# Minibinder variants against ethanolamine-phosphate cytidylyltransferase

The target was ethanolamine-phosphate cytidylyltransferase from Bacteroidota.

Target sequence: MKVGIIFGEFDLLHLGHLVMLEEAKRYCDHLIVGLKTDTKERDRNSSHPAQTVVERFIKLEGCRYVDEIIPYESDEELMDMLQSLPIDIRFVEGMVSHFPGKDYCLKEGIEIQYTKRKHRFTSDRLRKVVTEKELTKEQLVKTIN

Starting binder sequence: GLEKYLKDNFRKYGVDEAGRKRLSEILKIYKGADSIDKHVLAYFDLQALIEASARKVKIPSQKTLEIIQVLRKDLIKRFEKLKRAN

Predicted complex (target, then binder):
């Protein structure tokens, strides 16, 4: 079983996220989403960071490409996940040259794969996802769960 | 159920008294939660404790993922129960 992981906020889950998650799931058998929580609001005793994180969690739970959702707050917790889970491949959005845990992945032999933004795939995938979004907006409410 | 499963694994792998006490505290909050928000927040605390404990006492990574999957299945069952109660 090949275990993949991708980290992000996944705020307002949209077609771009779904395209990225679909692409990632093609390269692993079990896809873990590391869901970034909103620590600043909790730390300042401001209201409702959990409600925002809970909404993102629930939406991701309904996504067919996502097999596990694990929250993290800090770079240290991100490192804990990389060290404590059997990660084989890590997906990185875009063309970011520096990100937390990169050196660890390289050292331990965790494959790093950059999702989409290849010119060849972007237009075809976005067109397909946009069409599905228009057709399935209400179906996603009914069929994701 | 879930409480016995988690406590048995914490004991099996030698999680110290502080970690086992913390597990019991979070489990009480998780089991007593009366809203989706409280369930998810306690679930997050359980995951964080499991990951930190696994790194400290070197629970095998595949076992750690298995434990987290069991916890997630329990959370999903509680969500279904809350949705039907409305």
């Amino acid at each position: 079983m090949k275990v993949g992981i991708i980290f992000g906020e996944f705020d307002l889950l949209h077609l771009g996220h779904l395209v990225m998650l679909e692409e990632a799931k093609r390269y692993c058998d079990h896809l873990i989403v590391g869901l970034k929580t909103d620590t600043k609001e909790r730390d300042r005793n401001s209201s409702h960071p959990a409600q925002t994180v809970v909404e993102r969690f629930i939406k991701l739970e309904g996504c067919r490409y996502v097999d596990e959702i694990i929250p993290y707050e800090s770079d240290e917790e991100l490192m804990d996940m990389l060290q404590s889970l059997p990660i084989d491949i890590r997906f990185v959005e875009g063309m970011v040259s520096h990100f937390p845990g990169k050196d660890y992945c390289l050292k331990e032999g965790i494959e790093i794969q950059y999702t989409k933004r290849k010119h060849r795939f972007t237009s075809d995938r976005l067109r397909k996802v946009v069409t599905e979004k228009e057709l399935t907006k209400e179906q996603l409410v009914k069929t994701i769960n | 159920g879930l409480e016995k499963y988690l406590k048995d694994n914490f004991r099996k792998y030698g999680v110290d008294e502080a970690g086992r006490k913390r597990l019991s505290e979070i489990l009480k909050i998780y089991k007593g939660a009366d809203s989706i928000d409280k369930h998810v927040l306690a679930y997050f605390d359980l995951q964080a404790l499991i990951e930190a404990s696994a790194r400290k006492v070197k629970i095998p990574s595949q076992k750690t993922l298995e434990i987290i999957q069991v916890l997630r299945k329990d959370l999903i069952k509680r969500f279904e129960k809350l949705k039907r109660a409305n």

All structures were computed, and all outcomes came from comparing predicted interfaces rather than from measurement.

## 1. Q69Y

The Q69Y variant was predicted to bind the target worse than the starting design. Gln69, on binder helix 4, had only grazed target His30 and Glu68. With tyrosine the binder could not be placed reliably, so the cause was unclear. The start remained the running best.

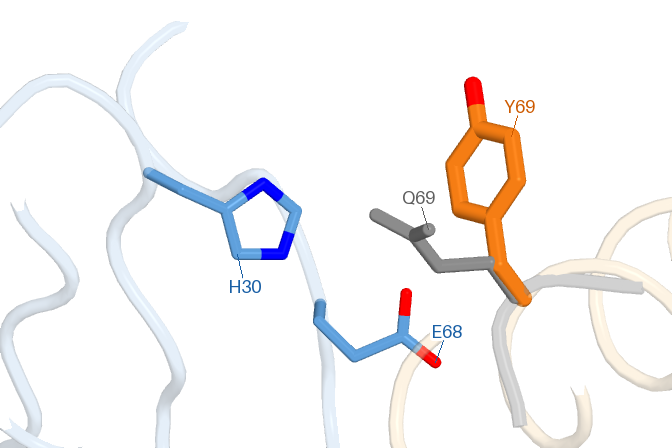
Q69Y near target His30 and Glu68, with the old side chain gray, the new one orange and target residues blue. Only one of the repeated predictions is pictured each time, with dashes for its possible hydrogen bonds; the description keeps to bonds found in a majority of the models.

## 2. I68L

Relative to the running best, I68L was predicted to bind far better, and it was carried forward. On helix 4, Ile68 had rested against target Glu68 and Ile70, whereas leucine only brushed these and Leu85. Elsewhere, binder Gln47 gained a hydrogen bond to target Glu68 and binder Ile36 met target Ile58, although binder Ile76 eased off target Glu61. Moving the side chain's branch may have let the helices settle differently.

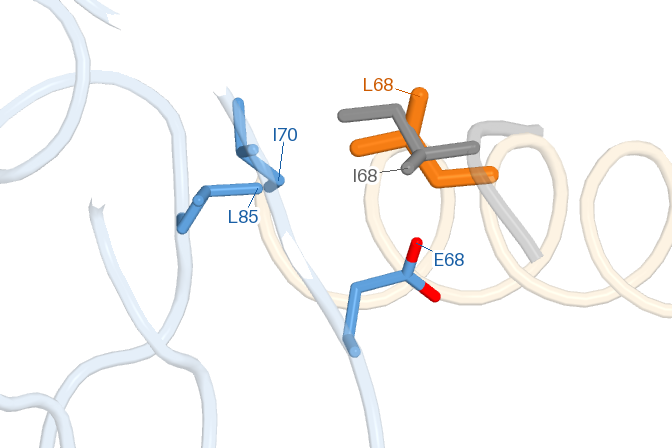
I68L beside target Glu68, Ile70 and Leu85.

## 3. Q69N

With Q69N installed, the design was expected to be a far inferior binder. Gln69 now lay against target His30, while the shorter asparagine merely skimmed target Glu68. Since tyrosine had also fared worse, glutamine's combination of reach and flexibility may have suited this spot. Gln69 stayed.

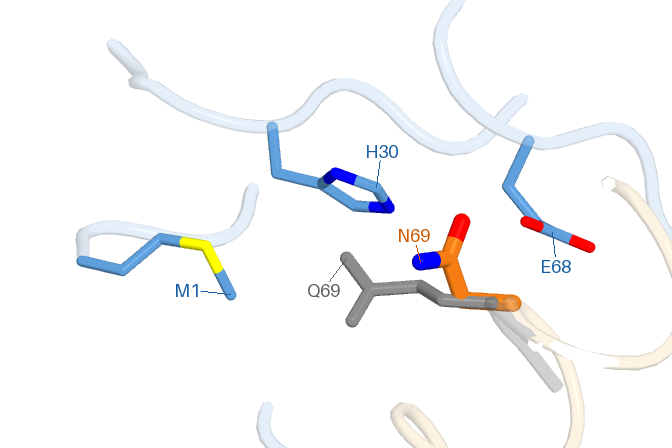
Q69N near target Met1, His30 and Glu68.

## 4. V40W and F79L

The V40W and F79L variant was predicted to bind far worse and was dropped. Val40 on helix 3 had touched target Val54 and Phe57, and Phe79 on helix 4 had met the same ring. No dependable complex emerged. Crowding by tryptophan or loss of an aromatic partner were both plausible, but neither edit was tested alone.

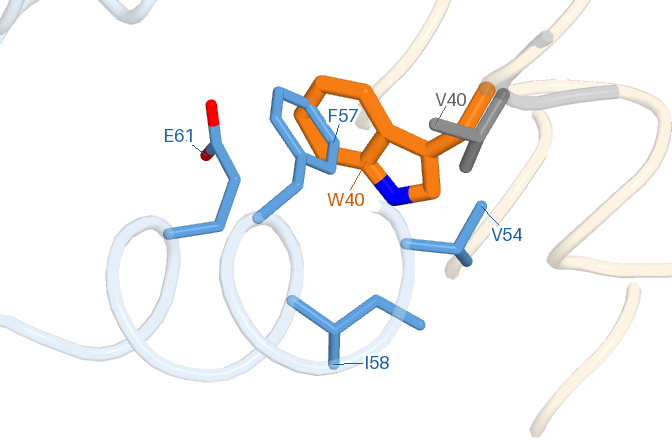
V40W laid onto the earlier design's pose, near target Val54, Phe57, Ile58 and Glu61.

## 5. Y43R and Q47T

Relative to the running best, Y43R with Q47T was computed to bind far worse, and neither was kept. On helix 3, Tyr43 had leaned on target Phe57, and Gln47 had hydrogen-bonded to the backbone of target Ile69. Both had also hydrogen-bonded to target Glu68. Arginine lacks the ring and threonine the reach, but the variant's uncertain placement left either explanation open.

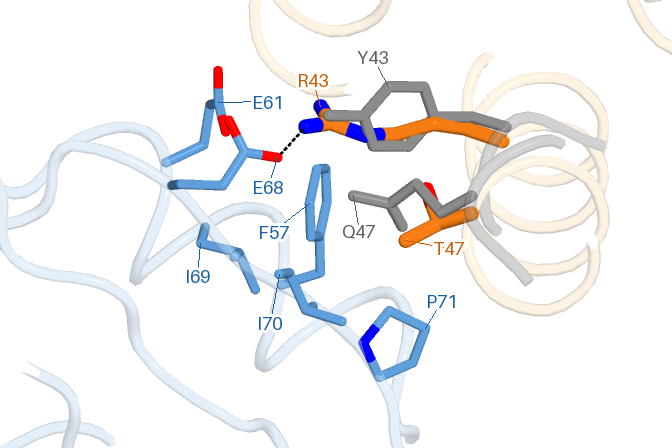
Y43R and Q47T near target Phe57, Glu68 and Ile69.

## 6. L65I

With L65I installed, the design was predicted to be a far inferior binder. Leu65 on helix 4 had nestled against target Val3, His30 and Pro86, and isoleucine exchanged His30 for target Met1. These isomers are similarly hydrophobic, so shape probably mattered. Leu65 stayed.

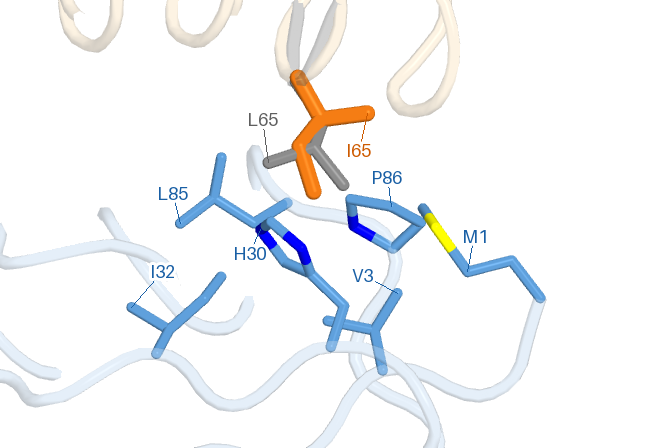
L65I among target Met1, Val3, His30 and Pro86.

## 7. H39L and L65M

The H39L and L65M variant was modelled as binding far worse and was set aside. His39 on helix 3 had made no lasting target contact, unlike Leu65. The variant found no convincing pose. Flexible methionine may have fitted poorly, or replacing histidine may have disturbed the binder itself.

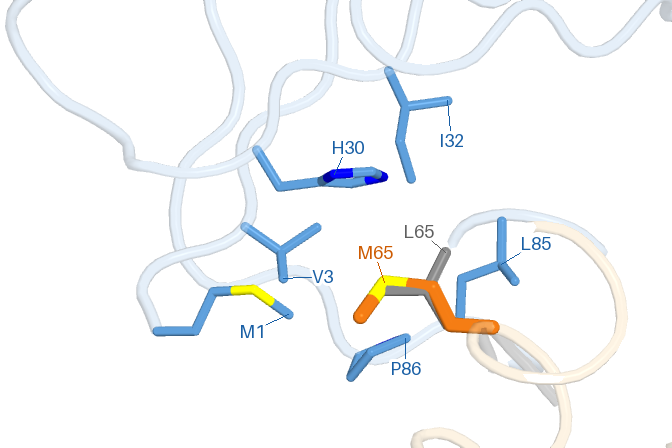
L65M near target Val3, His30 and Pro86.

## 8. S61D and L68Y

Relative to the running best, S61D with L68Y was predicted to bind far worse, and both were discarded. Ser61 on helix 4 had sat against target Leu85 and Pro86, while binder Leu68 had made only light contact. The new placement was unreliable. A charge beside nonpolar residues, a bulky ring replacing leucine, or both could have been responsible.

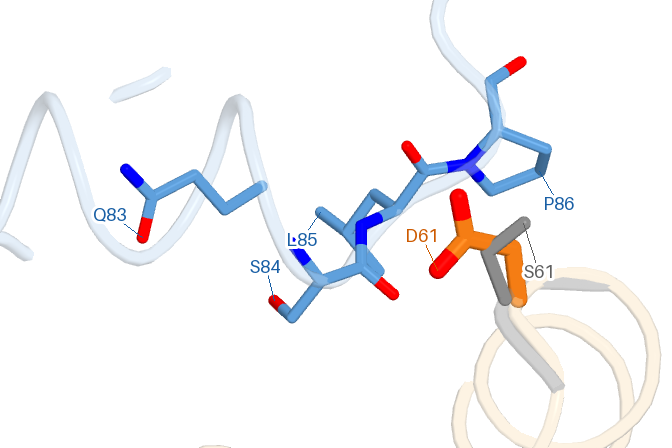
S61D laid onto the earlier design's pose, near target Ser84, Leu85 and Pro86.

## 9. Q62F

With Q62F installed, the design was expected to be a far inferior binder. Gln62 on helix 4 had only skimmed target Met1 and Pro86, and phenylalanine left the binder without a trustworthy pose. Such faint contacts did not explain so large a loss. Gln62 stayed.

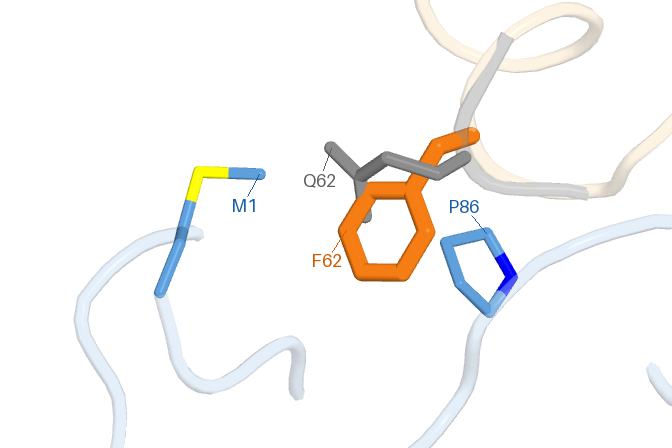
Q62F beside target Met1 and Pro86.

## 10. R72H

The R72H variant was predicted to bind far worse and was not kept. Arg72 on helix 4 had formed a salt bridge with target Glu61 and a hydrogen bond to the backbone of target Asp67. Histidine hydrogen-bonded to Glu61 and still touched target Glu68, but the binder shifted and its Gln47 lost the bond to Glu68. A shorter, mostly neutral side chain probably served this acidic patch less well.

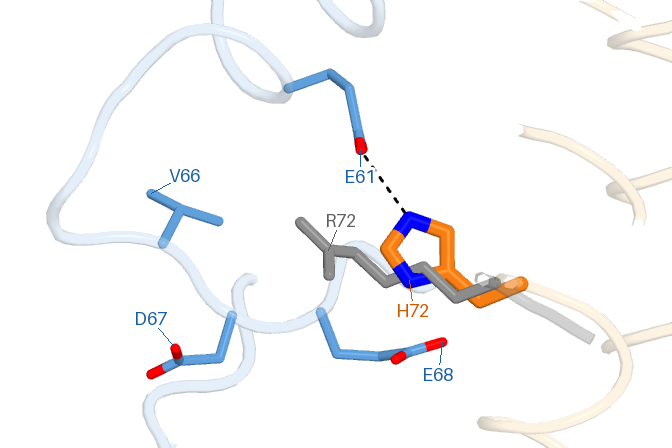
R72H near target Glu61, Asp67 and Glu68.

## 11. I36M

Relative to the running best, I36M was predicted to bind about the same. At this helix 3 position, both side chains lay against target Ile58, suggesting that either hydrophobic shape sufficed. Ile36 was retained.

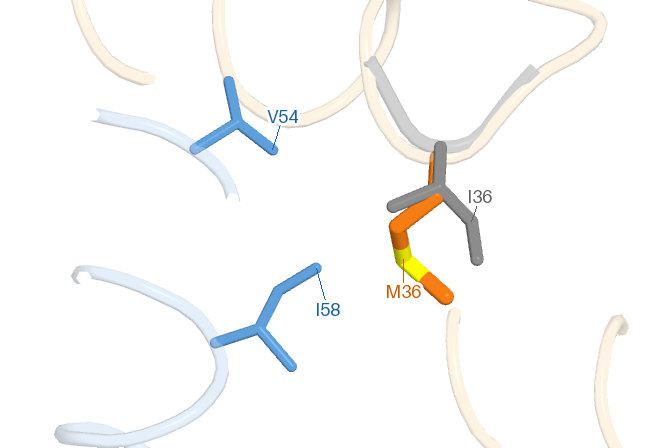
I36M beside target Val54 and Ile58.

## 12. L75F and I76L

With L75F and I76L installed, the design was expected to be a superior binder, and it became the running best. On helix 4, Phe75 kept leucine's contact with target Phe57, possibly adding an aromatic interaction. Leu76 pressed against target Glu61, which isoleucine had scarcely reached. Binder Glu51 gained contacts with target Met81 and Ser84, while binder Tyr43 and Gln47 lost their hydrogen bonds to target Glu68. Neither edit could be credited alone.

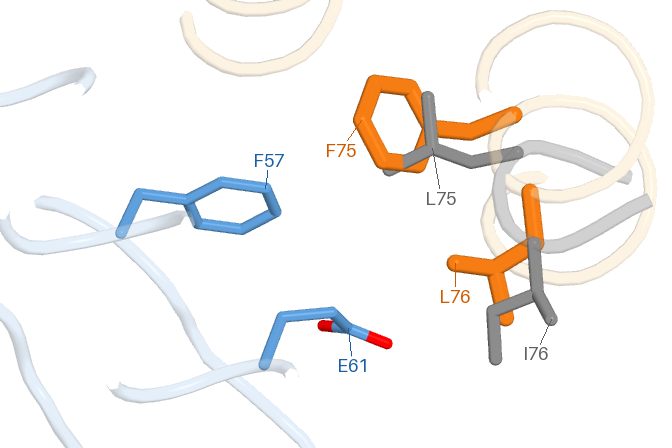
L75F and I76L beside target Phe57 and Glu61.

## 13. R72Q and F75L

The R72Q and F75L variant was computed to bind far worse and was dropped. Arg72 had paired with target Glu61, and Phe75 had touched target Phe57, but the variant had no reliable placement. Because earlier designs had tolerated Leu75, the lost charge seemed the likelier cause, in line with R72H, though the edits were not separated.

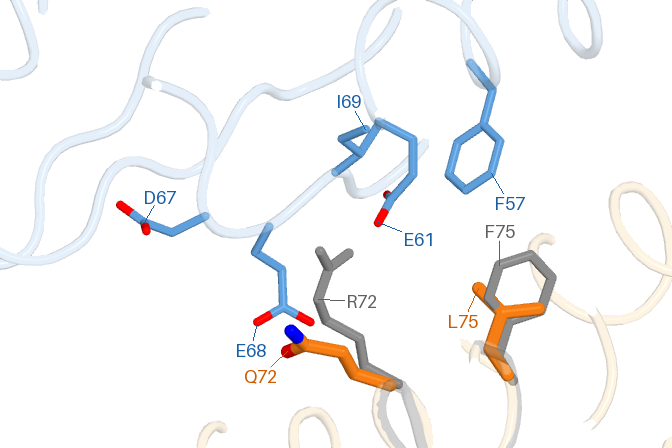
R72Q and F75L laid onto the earlier design's pose, near target Phe57, Glu61 and Asp67.

## 14. Q47F

Relative to the running best, Q47F was predicted to bind far worse. Phenylalanine lay against target Ile70 and Pro71, but its ring could not replace glutamine's hydrogen bond to the backbone of target Ile69. Binder Glu51 also lost its bond to target Ser84. The target strand apparently favored a polar partner, and Gln47 stayed.

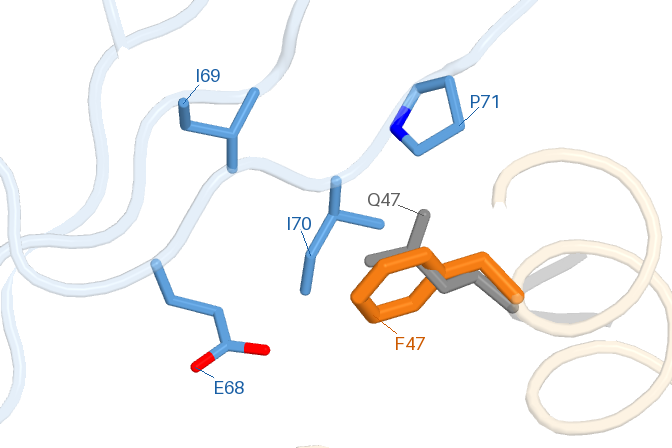
Q47F along target Glu68, Ile69, Ile70 and Pro71.

## 15. R55T and T64Y

With R55T and T64Y installed, the design was expected to be a roughly equivalent binder, and neither was adopted. On helix 3, Thr55 gave up arginine's salt bridge with target Asp80. On helix 4, Tyr64 kept threonine's contact with target Leu85 and added target Ser84. A gain may have offset a loss, or both edits may have mattered little.

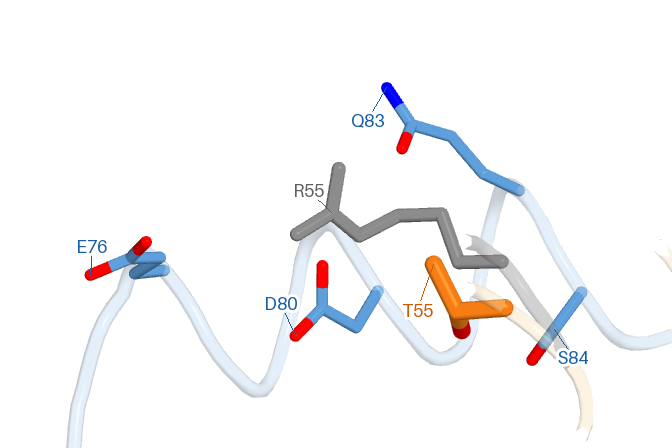
R55T near target Asp80, Gln83 and Ser84.

## 16. A48K

The A48K variant was predicted to bind the target better and was carried forward. Ala48 on helix 3 had lacked a steady target partner. Lysine reached target Pro71 and formed a salt bridge with target Glu77. Its length and charge apparently outweighed contacts lost at binder Glu51 and Thr64.

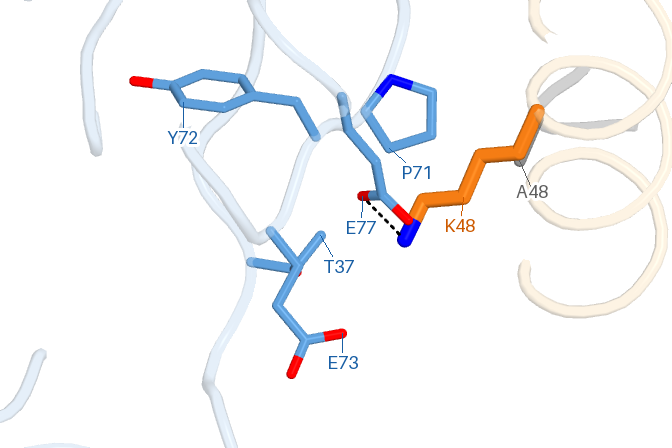
A48K near target Pro71, Glu73 and Glu77.

## 17. E51V

Relative to the running best, E51V was predicted to bind better, and it was kept. Glu51 on helix 3 had by then only grazed target Ile70, Asp80, Met81 and Ser84. Valine settled against Asp80 and Met81, plausibly improving nonpolar contact while removing a negative charge near the aspartate.

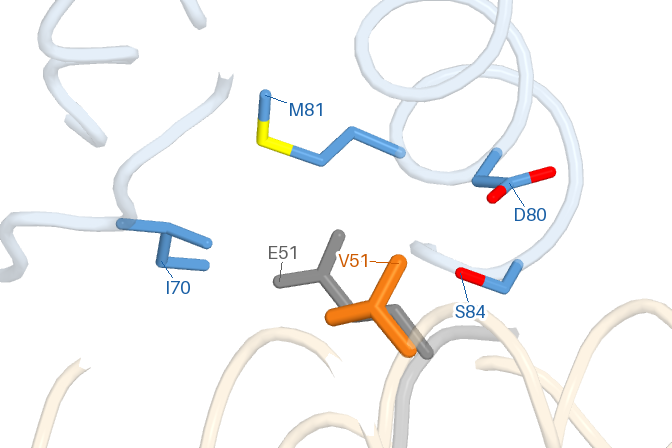
E51V among target Ile70, Asp80, Met81 and Ser84.

## The overall best and what the target favored

The best design combined A48K, E51V, I68L, L75F and I76L, and was predicted to bind far better than the start.

Final binder sequence: GLEKYLKDNFRKYGVDEAGRKRLSEILKIYKGADSIDKHVLAYFDLQKLIVASARKVKIPSQKTLEILQVLRKDFLKRFEKLKRAN

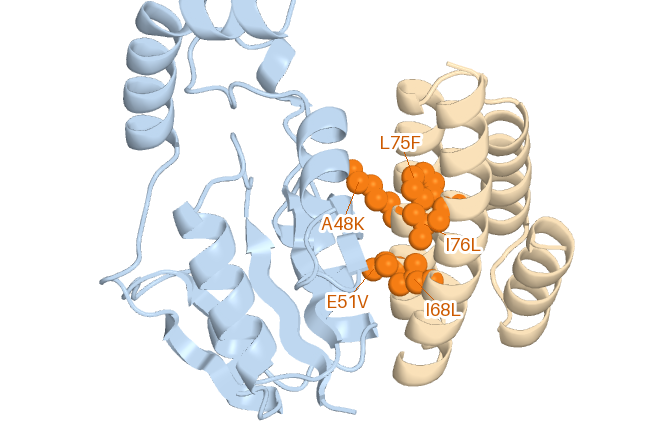
The final complex, with the target pale blue, the binder pale orange and side chains that differ from the start as orange spheres.

Binder helices 3 and 4 carried the interface. The predictions favored hydrophobic and aromatic side chains around target Phe57, supplied by binder Val40, Tyr43, Phe44 and Phe75. They also favored long, positive side chains facing acids, with binder Arg72 at target Glu61 and binder Lys48 at target Glu77. Binder Gln47 supplied a hydrogen bond to the target's strand backbone, and small, nonpolar Val51 suited the surface at target Met81. On helix 4, leucine was preferred to isoleucine at positions 65 and 68, and Leu76 was favored together with Phe75.

The predictions argued against replacing binder Arg72, putting the tested aromatic rings at binder positions 47, 62 or 69, shortening binder Gln69, or treating leucine and isoleucine as interchangeable.